The target is the MGS-like domain of the carbamoyl phosphate synthase large chain from Limosilactobacillus reuteri subsp. reuteri.

Target sequence: IQVPNDGKILFTIENGDEKEVLPLAKRFAQIGYQVFTTPQTASHFKDNGIHIHQEISNIDELNCLLKAGQIDLVINTMRHDYEQDSLGFQIRQSTIAQNVPLMTSLDTVNALLRVKEDQSLEAITIK

Starting binder: SEERIAEIFREIFELLRGANPRILFEAMRLFRRMQREIEEGGMSPEEIYARLRDLLFLLKFMIYEEERRRRRR

Computed backbone of the complex, before any changes:
């Protein structure tokens, strides 16, 4: 019995967080999640061997995906401050408006990931 | 802003009242980290609210998963 690991995660990583997020993204991919990114994040992930299911280049495309239920979790890091009109801010507001789970701290993302990894191991063991 | 922060704190504490020790430990660890960040450079009310939303989601998920694991045993 296959674990239902077809979750779709959008990574929208602000400058300075790329190195810290890579091991988390790899671990999500390893348990079966499909990785979606913005263009800035995509180049960093590709350079480190992470397969990207889809690169989202504009907010209209993102809104369509969110409304269609095609994104299950958004990881949108906050550095300290950013302008209200930034792409990152728009993504955060759209995600909240569509009631899609949003995480902004890599520490809490790591905690969630550990739980998901335990789910994946349990499913394999139960076979 | 301050009202929504107080409301989400209340919701978090309600969840923690029934949580097992492992979930409580994770919540305290994340609270202590947030407190340190406030002391080191401050966090805006928006950043504080976002971190509390992260925590609330995580706690709900952990409680749900713990219940699932108990039923499967």
């Amino acid at each position: 019995i296959q674990v239902p690991n077809d979750g779709k995660i959008l990574f929208t990583i602000e400058n300075g967080d790329e190195k810290e997020v890579l091991p988390l993204a790899k671990r999500f991919a390893q348990i079966g999640y499909q990785v979606f990114t913005t263009p800035q994040t995509a180049s960093h992930f590709k350079d480190n061997g992470i397969h990207i299911h889809q690169e989202i280049s504009n907010i209209d495309e993102l809104n369509c995906l969110l409304k269609a239920g095609q994104i299950d979790l958004v990881i949108n890091t906050m550095r300290h401050d950013y302008e209200q009109d930034s792409l990152g801010f728009q993504i955060r507001q759209s995600t909240i408006a569509q009631n899609v789970p949003l995480m902004t701290s890599l520490d809490t993302v790591n905690a969630l990931l550990r739980v998901k990894e335990d789910q994946s191991l349990e499913a394999i063991t139960i076979k | 802003s301050e009202e929504r922060i107080a409301e989400i704190f209340r919701e978090i504490f309600e969840l923690l009242r029934g949580a097992n020790p492992r979930i409580l430990f994770e919540a305290m660890r994340l609270f202590r980290r947030m407190q340190r960040e406030i002391e080191e450079g401050g966090m805006s009310p928006e950043e504080i609210y976002a971190r509390l939303r992260d925590l609330l989601f995580l706690l709900k998920f952990m409680i749900y998963e713990e219940e699932r694991r108990r039923r499967r045993r």

All structures and binding outcomes here were computed, not measured.

## Variant 1

Introducing Glu47Asp + Glu65Tyr, both in the binder's third helix, gave no shift in predicted binding. Glu47 had rested against target His80, whereas the shorter Asp only grazed Arg79. Glu65 had hydrogen-bonded to target Gln119, and Tyr reached Val115, Gln119 and Glu122. The extra contact brought no net benefit, so the starting design stayed.

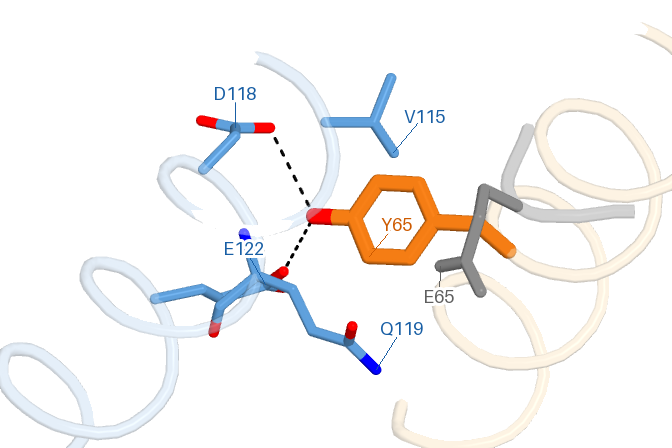
Glu65Tyr near target Val115, Asp118, Gln119 and Glu122, with the old side chain gray, the new one orange and target residues blue. Here and below, any dashes link polar atoms that lie close in one sampled model; the discussion ignores those that don't recur across predictions.

## Variant 2

The Leu30Val + Arg68His form was predicted to perform on a par with the starting design. In helix 2, Val30 touched target Thr108 where Leu had touched Asp107, while His68 lost a faint contact with target Gln119. Binder Arg51 replaced Arg29 as the salt-bridge partner of target Asp107, which may have evened things out.

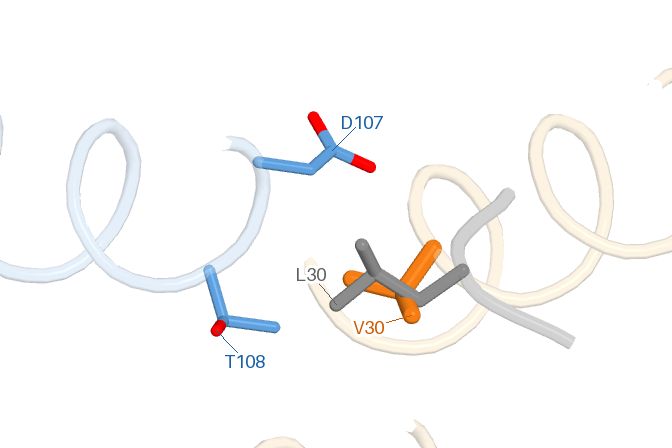
Leu30Val beside target Asp107 and Thr108.

## Variant 3

With Arg33Lys + Glu65Leu, predicted affinity stayed put. Arg33 in helix 2 had hardly reached target Asp107, but Lys formed a salt bridge to it as binder Arg29 lost its own. Leu65 still leaned on target Gln119 without hydrogen-bonding, suggesting that bond was dispensable.

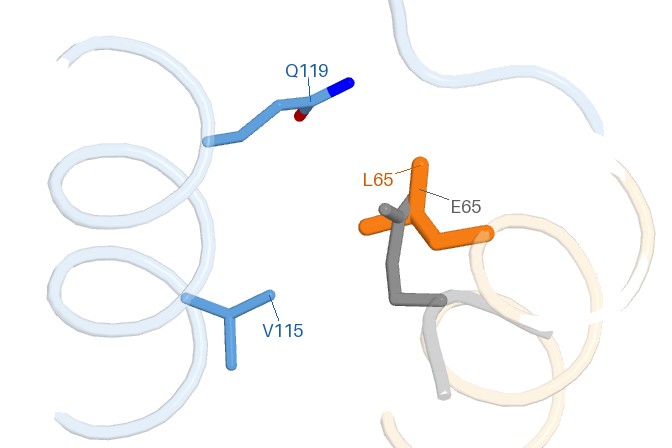
Glu65Leu beside target Val115 and Gln119.

## Variant 4

Once Ala50Met + Leu58Arg was introduced in helix 3, the predicted interaction weakened, and there was no reliable model of the complex. Ala50 had lightly touched target Met78 and Thr104, while Leu58 had sat against Ala111 and Leu112. Putting a charge on that hydrophobic patch was a plausible cause, though neither mutation was tested alone.

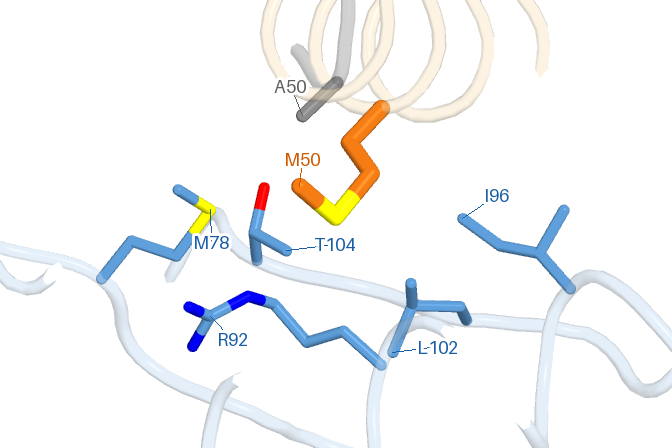
Ala50Met among target Met78, Arg92, Ile96, Leu102 and Thr104.

## Variant 5

Arg33Ile + Glu65Trp produced no real change in predicted binding. Ile33 made closer contact with target Asp107 than Arg had. Trp65 gave up the hydrogen bond to target Gln119 and spread across Val115, Gln119 and Glu122. As with Tyr, covering more of this partly polar helix surface brought no evident gain.

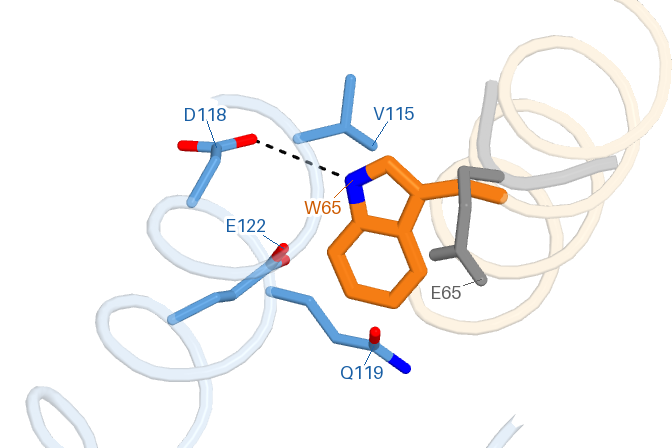
Glu65Trp against target Val115, Asp118, Gln119 and Glu122.

## Variant 6

The Glu47Ile + Asp54Leu form was predicted to perform far worse than the starting design, and could not be placed with confidence. Glu47 had touched target His80. Asp54, midway along helix 3, had nestled against target Met103 and Thr108, hydrogen-bonding to the Thr104 side chain and the backbone of Thr104 and Ser105. Leu cannot make those bonds, which was the likeliest explanation.

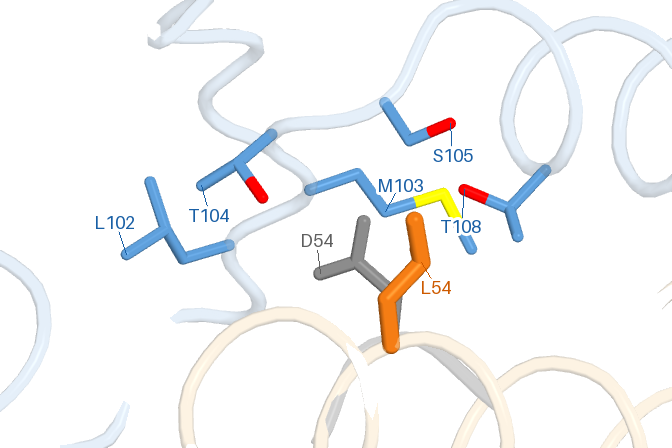
Asp54Leu, laid onto the earlier design's pose, near target Leu102 through Ser105 and Thr108.

## Variant 7

With Glu26Lys + Glu65His, predicted affinity decreased and no dependable pose emerged. Glu26 in helix 2 had formed a salt bridge with target Arg114, so Lys would have turned attraction into repulsion. Since position 65, beside target Gln119, had tolerated Tyr, Leu and Trp, the charge reversal was the stronger suspect.

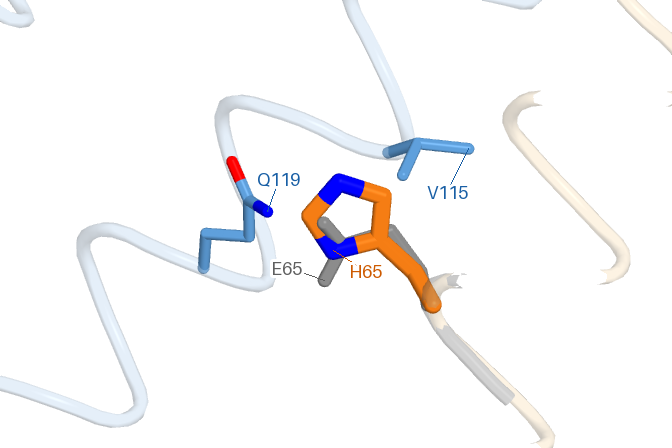
Glu65His, laid onto the earlier design's pose, near target Val115 and Gln119.

## Variant 8

After Leu30Gln + Arg53Gln, the modelled interaction persisted essentially unaltered. Gln30 only brushed target Asp107, Thr108 and Ala111, loosening Leu's contact with Asp107. In helix 3, Gln53 lost a marginal contact with target Ile96. Binder Arg29 also let go of target Asp107, while Arg51 gained a hydrogen bond to target Ser105. Neither mutated side chain seemed essential here.

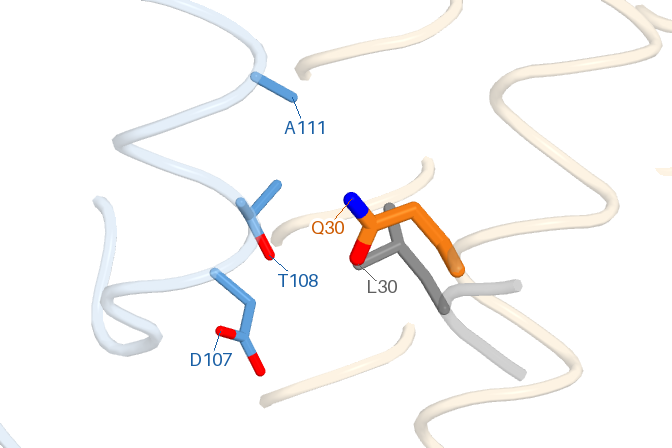
Leu30Gln near target Asp107, Thr108 and Ala111.

## Variant 9

Introducing Arg51Pro + Asp54Lys gave a steep decline in predicted binding, with no trustworthy pose. Arg51 had lain against target Ser105, next to Asp54's hydrogen bonds. Proline tends to disrupt helices, and Lys cannot accept hydrogen bonds as a carboxylate does, so either could have been responsible.

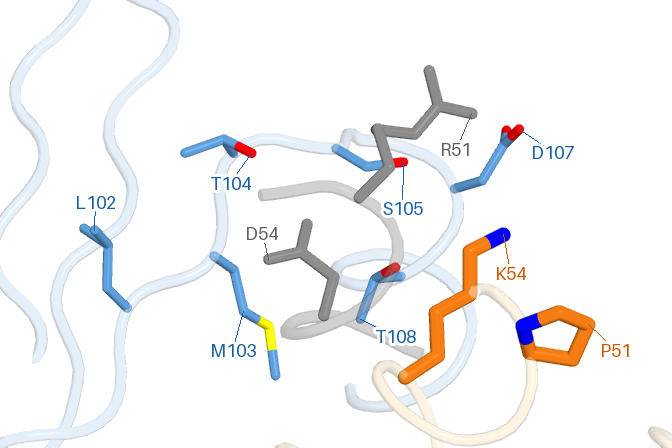
Arg51Pro + Asp54Lys near target Leu102 through Ser105, Asp107 and Thr108.

## Variant 10

The Ala50Tyr + Tyr64Arg form was predicted to perform far better than the starting design. Where Ala50 had only skimmed target Met78 and Thr104, Tyr pressed against both and reached Arg92 and Ile96. Further along helix 3, Tyr64 had made no lasting contact, and Arg just grazed target Ile1. The ring filling an underused, largely nonpolar space probably explained most of the gain. Both mutations were carried forward in the new best design so far.

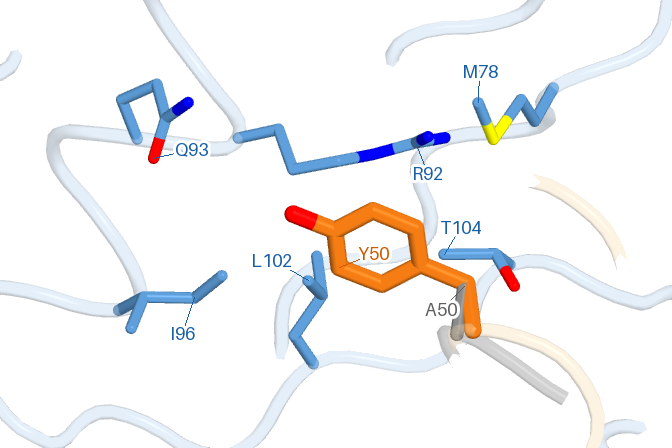
Ala50Tyr among target Met78, Arg92, Gln93, Ile96, Leu102 and Thr104.

## Variant 11

With Arg29His + Arg53Tyr, predicted affinity fell far below that of the best design so far. Arg29 in helix 2 had sat near the like-charged target Arg114, and His made no persistent contact. At position 53, Arg's contact with target Ile96 gave way to Tyr's with Leu102. These modest changes did not explain so large a drop.

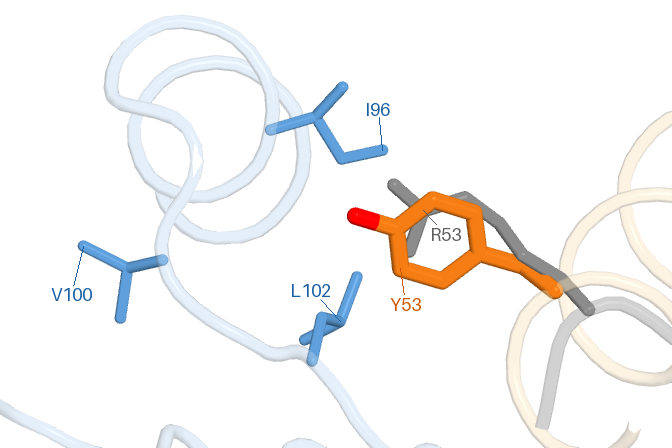
Arg53Tyr near target Ile96, Val100 and Leu102.

## Variant 12

Once Phe61Val + Glu65Val was introduced in helix 3, the predicted interaction strengthened. Phe61 had covered target Leu112, Val115 and Lys116, whereas Val touched only Leu112. Val65 stayed against target Gln119, shedding both Glu's hydrogen bond and its unfavorable closeness to target Glu122. Binder Glu47 also regained contact with target His80.

Relief of repulsion or an easier fit between the helices may have helped, though the two mutations could not be separated. This became the best design so far.

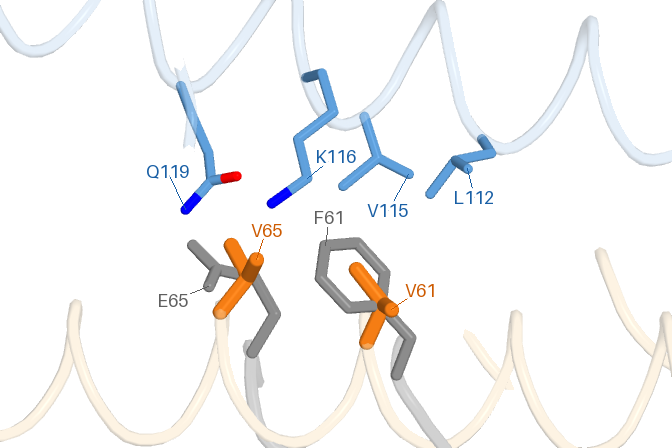
Phe61Val + Glu65Val facing target Leu112, Val115, Lys116 and Gln119.

## Variant 13

Adding Ser44Thr + Arg68Lys left predicted binding about the same. Loop position 44 stayed clear of the target with either residue, and Lys68 lost only a weak contact with target Gln119. Both were conservative changes away from the core of the interface, and neither was kept.

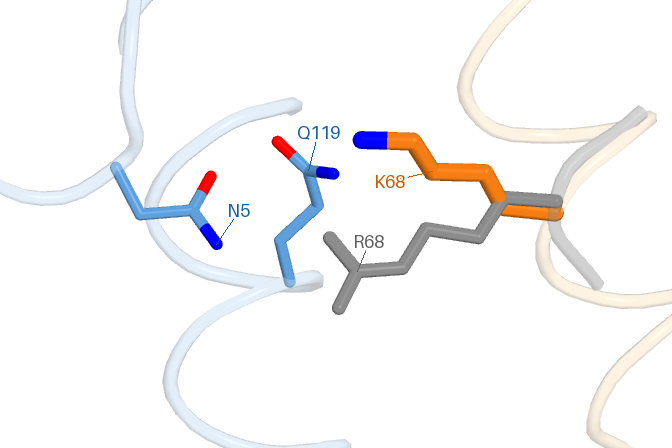
Arg68Lys near target Asn5 and Gln119.

## Variant 14

The Glu47Thr + Arg69Tyr form was predicted to perform worse than the best design so far. Thr47 left target His80 and only skimmed Met78 and Tyr82. Near the end of helix 3, Tyr69 replaced a salt bridge to target Glu122 with packing and a hydrogen bond. Binder Arg29 also lost its bridge to target Asp107, so weaker charge pairing may have contributed.

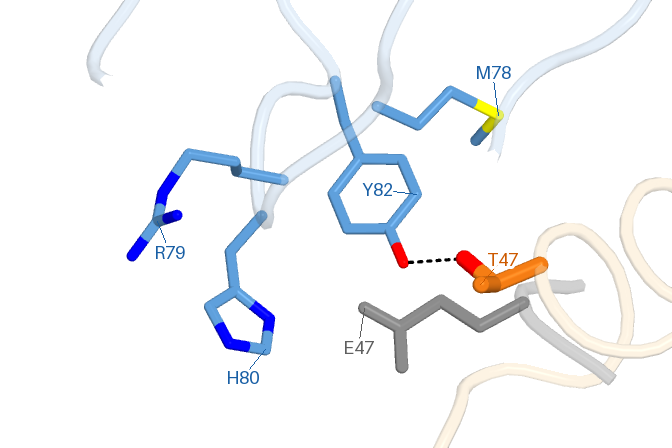
Glu47Thr near target Met78, Arg79, His80 and Tyr82.

## Variant 15

With Arg53Ile + Leu58Ile, predicted affinity decreased. Ile53 lost Arg's light contacts with target Ile96 and Leu102, while Ile58 touched target Ala111 and Leu112 just as Leu had. Binder Glu47 slipped off target His80. Branching close to the backbone may have altered the helix's fit, but the contacts gave no clear cause.

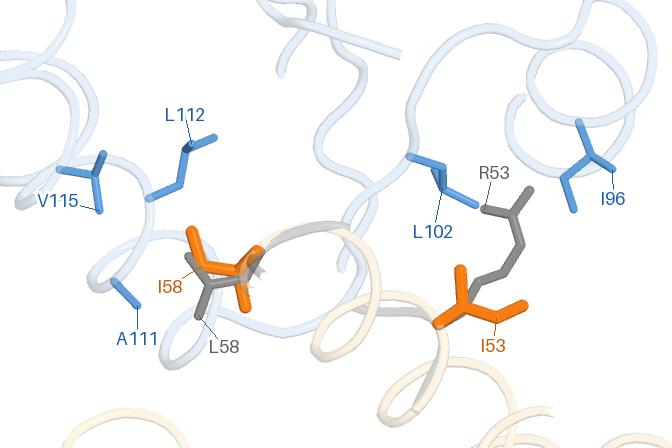
Arg53Ile + Leu58Ile near target Ile96, Leu102, Ala111, Leu112 and Val115.

## Variant 16

After Tyr50Lys + Arg69Gly, the modelled interaction weakened sharply. Tyr50 had fitted against target Arg92, Ile96, Leu102 and Thr104. Lys kept only Arg92, bringing two positive charges together. Gly69 lost the salt bridge to target Glu122, and binder Glu47 left target His80. Both mutations plausibly hurt.

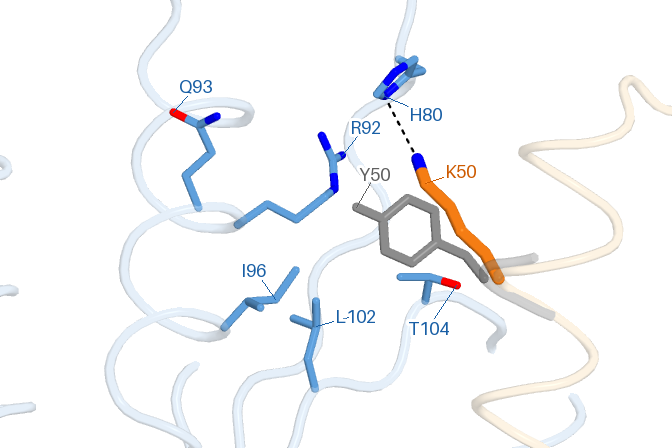
Tyr50Lys among target His80, Arg92, Gln93, Ile96, Leu102 and Thr104.

## Variant 17

Introducing Tyr50Ser + Val65Asn gave a large decline in predicted binding. Ser50 hydrogen-bonded to target Thr104 but gave up all the ring's packing, and binder Glu47 again lost target His80. Asn65 kept Val's contact with target Gln119, adding a hydrogen bond to it and contact with Val115. The new polar bonds apparently could not make up for the missing ring.

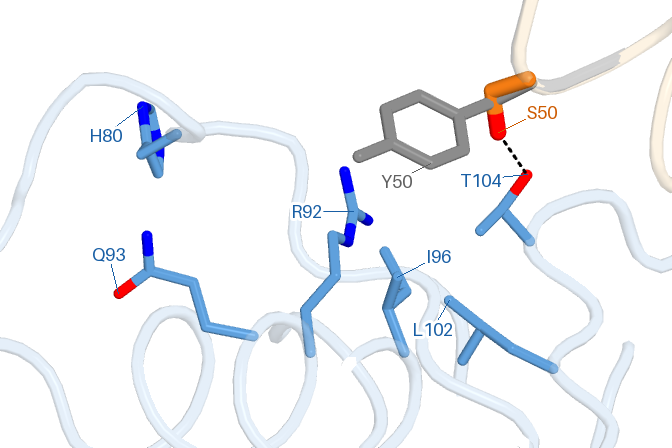
Tyr50Ser among target His80, Arg92, Gln93, Ile96, Leu102 and Thr104.

## What the predictions favor

The best design overall was variant 12, carrying Ala50Tyr + Phe61Val + Tyr64Arg + Glu65Val. It had a confidently modelled interface and was predicted to bind far better than the starting design.

Final binder: SEERIAEIFREIFELLRGANPRILFEAMRLFRRMQREIEEGGMSPEEIYYRLRDLLFLLKVMIRVEERRRRRR

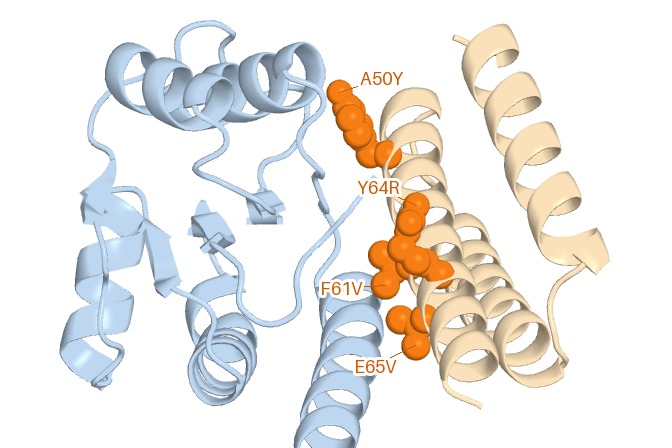
The final complex, with the target pale blue, the binder pale orange and side chains that differ from the start as orange spheres.

Every mutation came paired with another, so individual preferences remain inferences. Binder helix 3 carried most of the interface. The predictions favored an aromatic Tyr50 against target Arg92, Ile96, Leu102 and Thr104, and a short, hydrogen-bonding Asp54 at the Thr104 and Ser105 loop. Hydrophobic residues followed: Phe57, never varied, against target Pro101 and Met103, and Leu58 against Ala111 and Leu112. Compact valines suited positions 61 and 65, while aromatics at 65 offered no evident advantage.

Around this core, the models favored complementary charges: binder Glu26 with target Arg114, a basic residue at 29 or 33 with Asp107, and Arg69 and Arg72 with Glu122. Binder positions 30, 44 and 68 tolerated the substitutions tried.

The predictions argued against Lys or Ser at 50, replacing Asp54, proline within helix 3, a charge at 58 and a positive residue at 26. Losing Arg69, or putting Tyr or Ile at 53, also accompanied weaker predicted binding.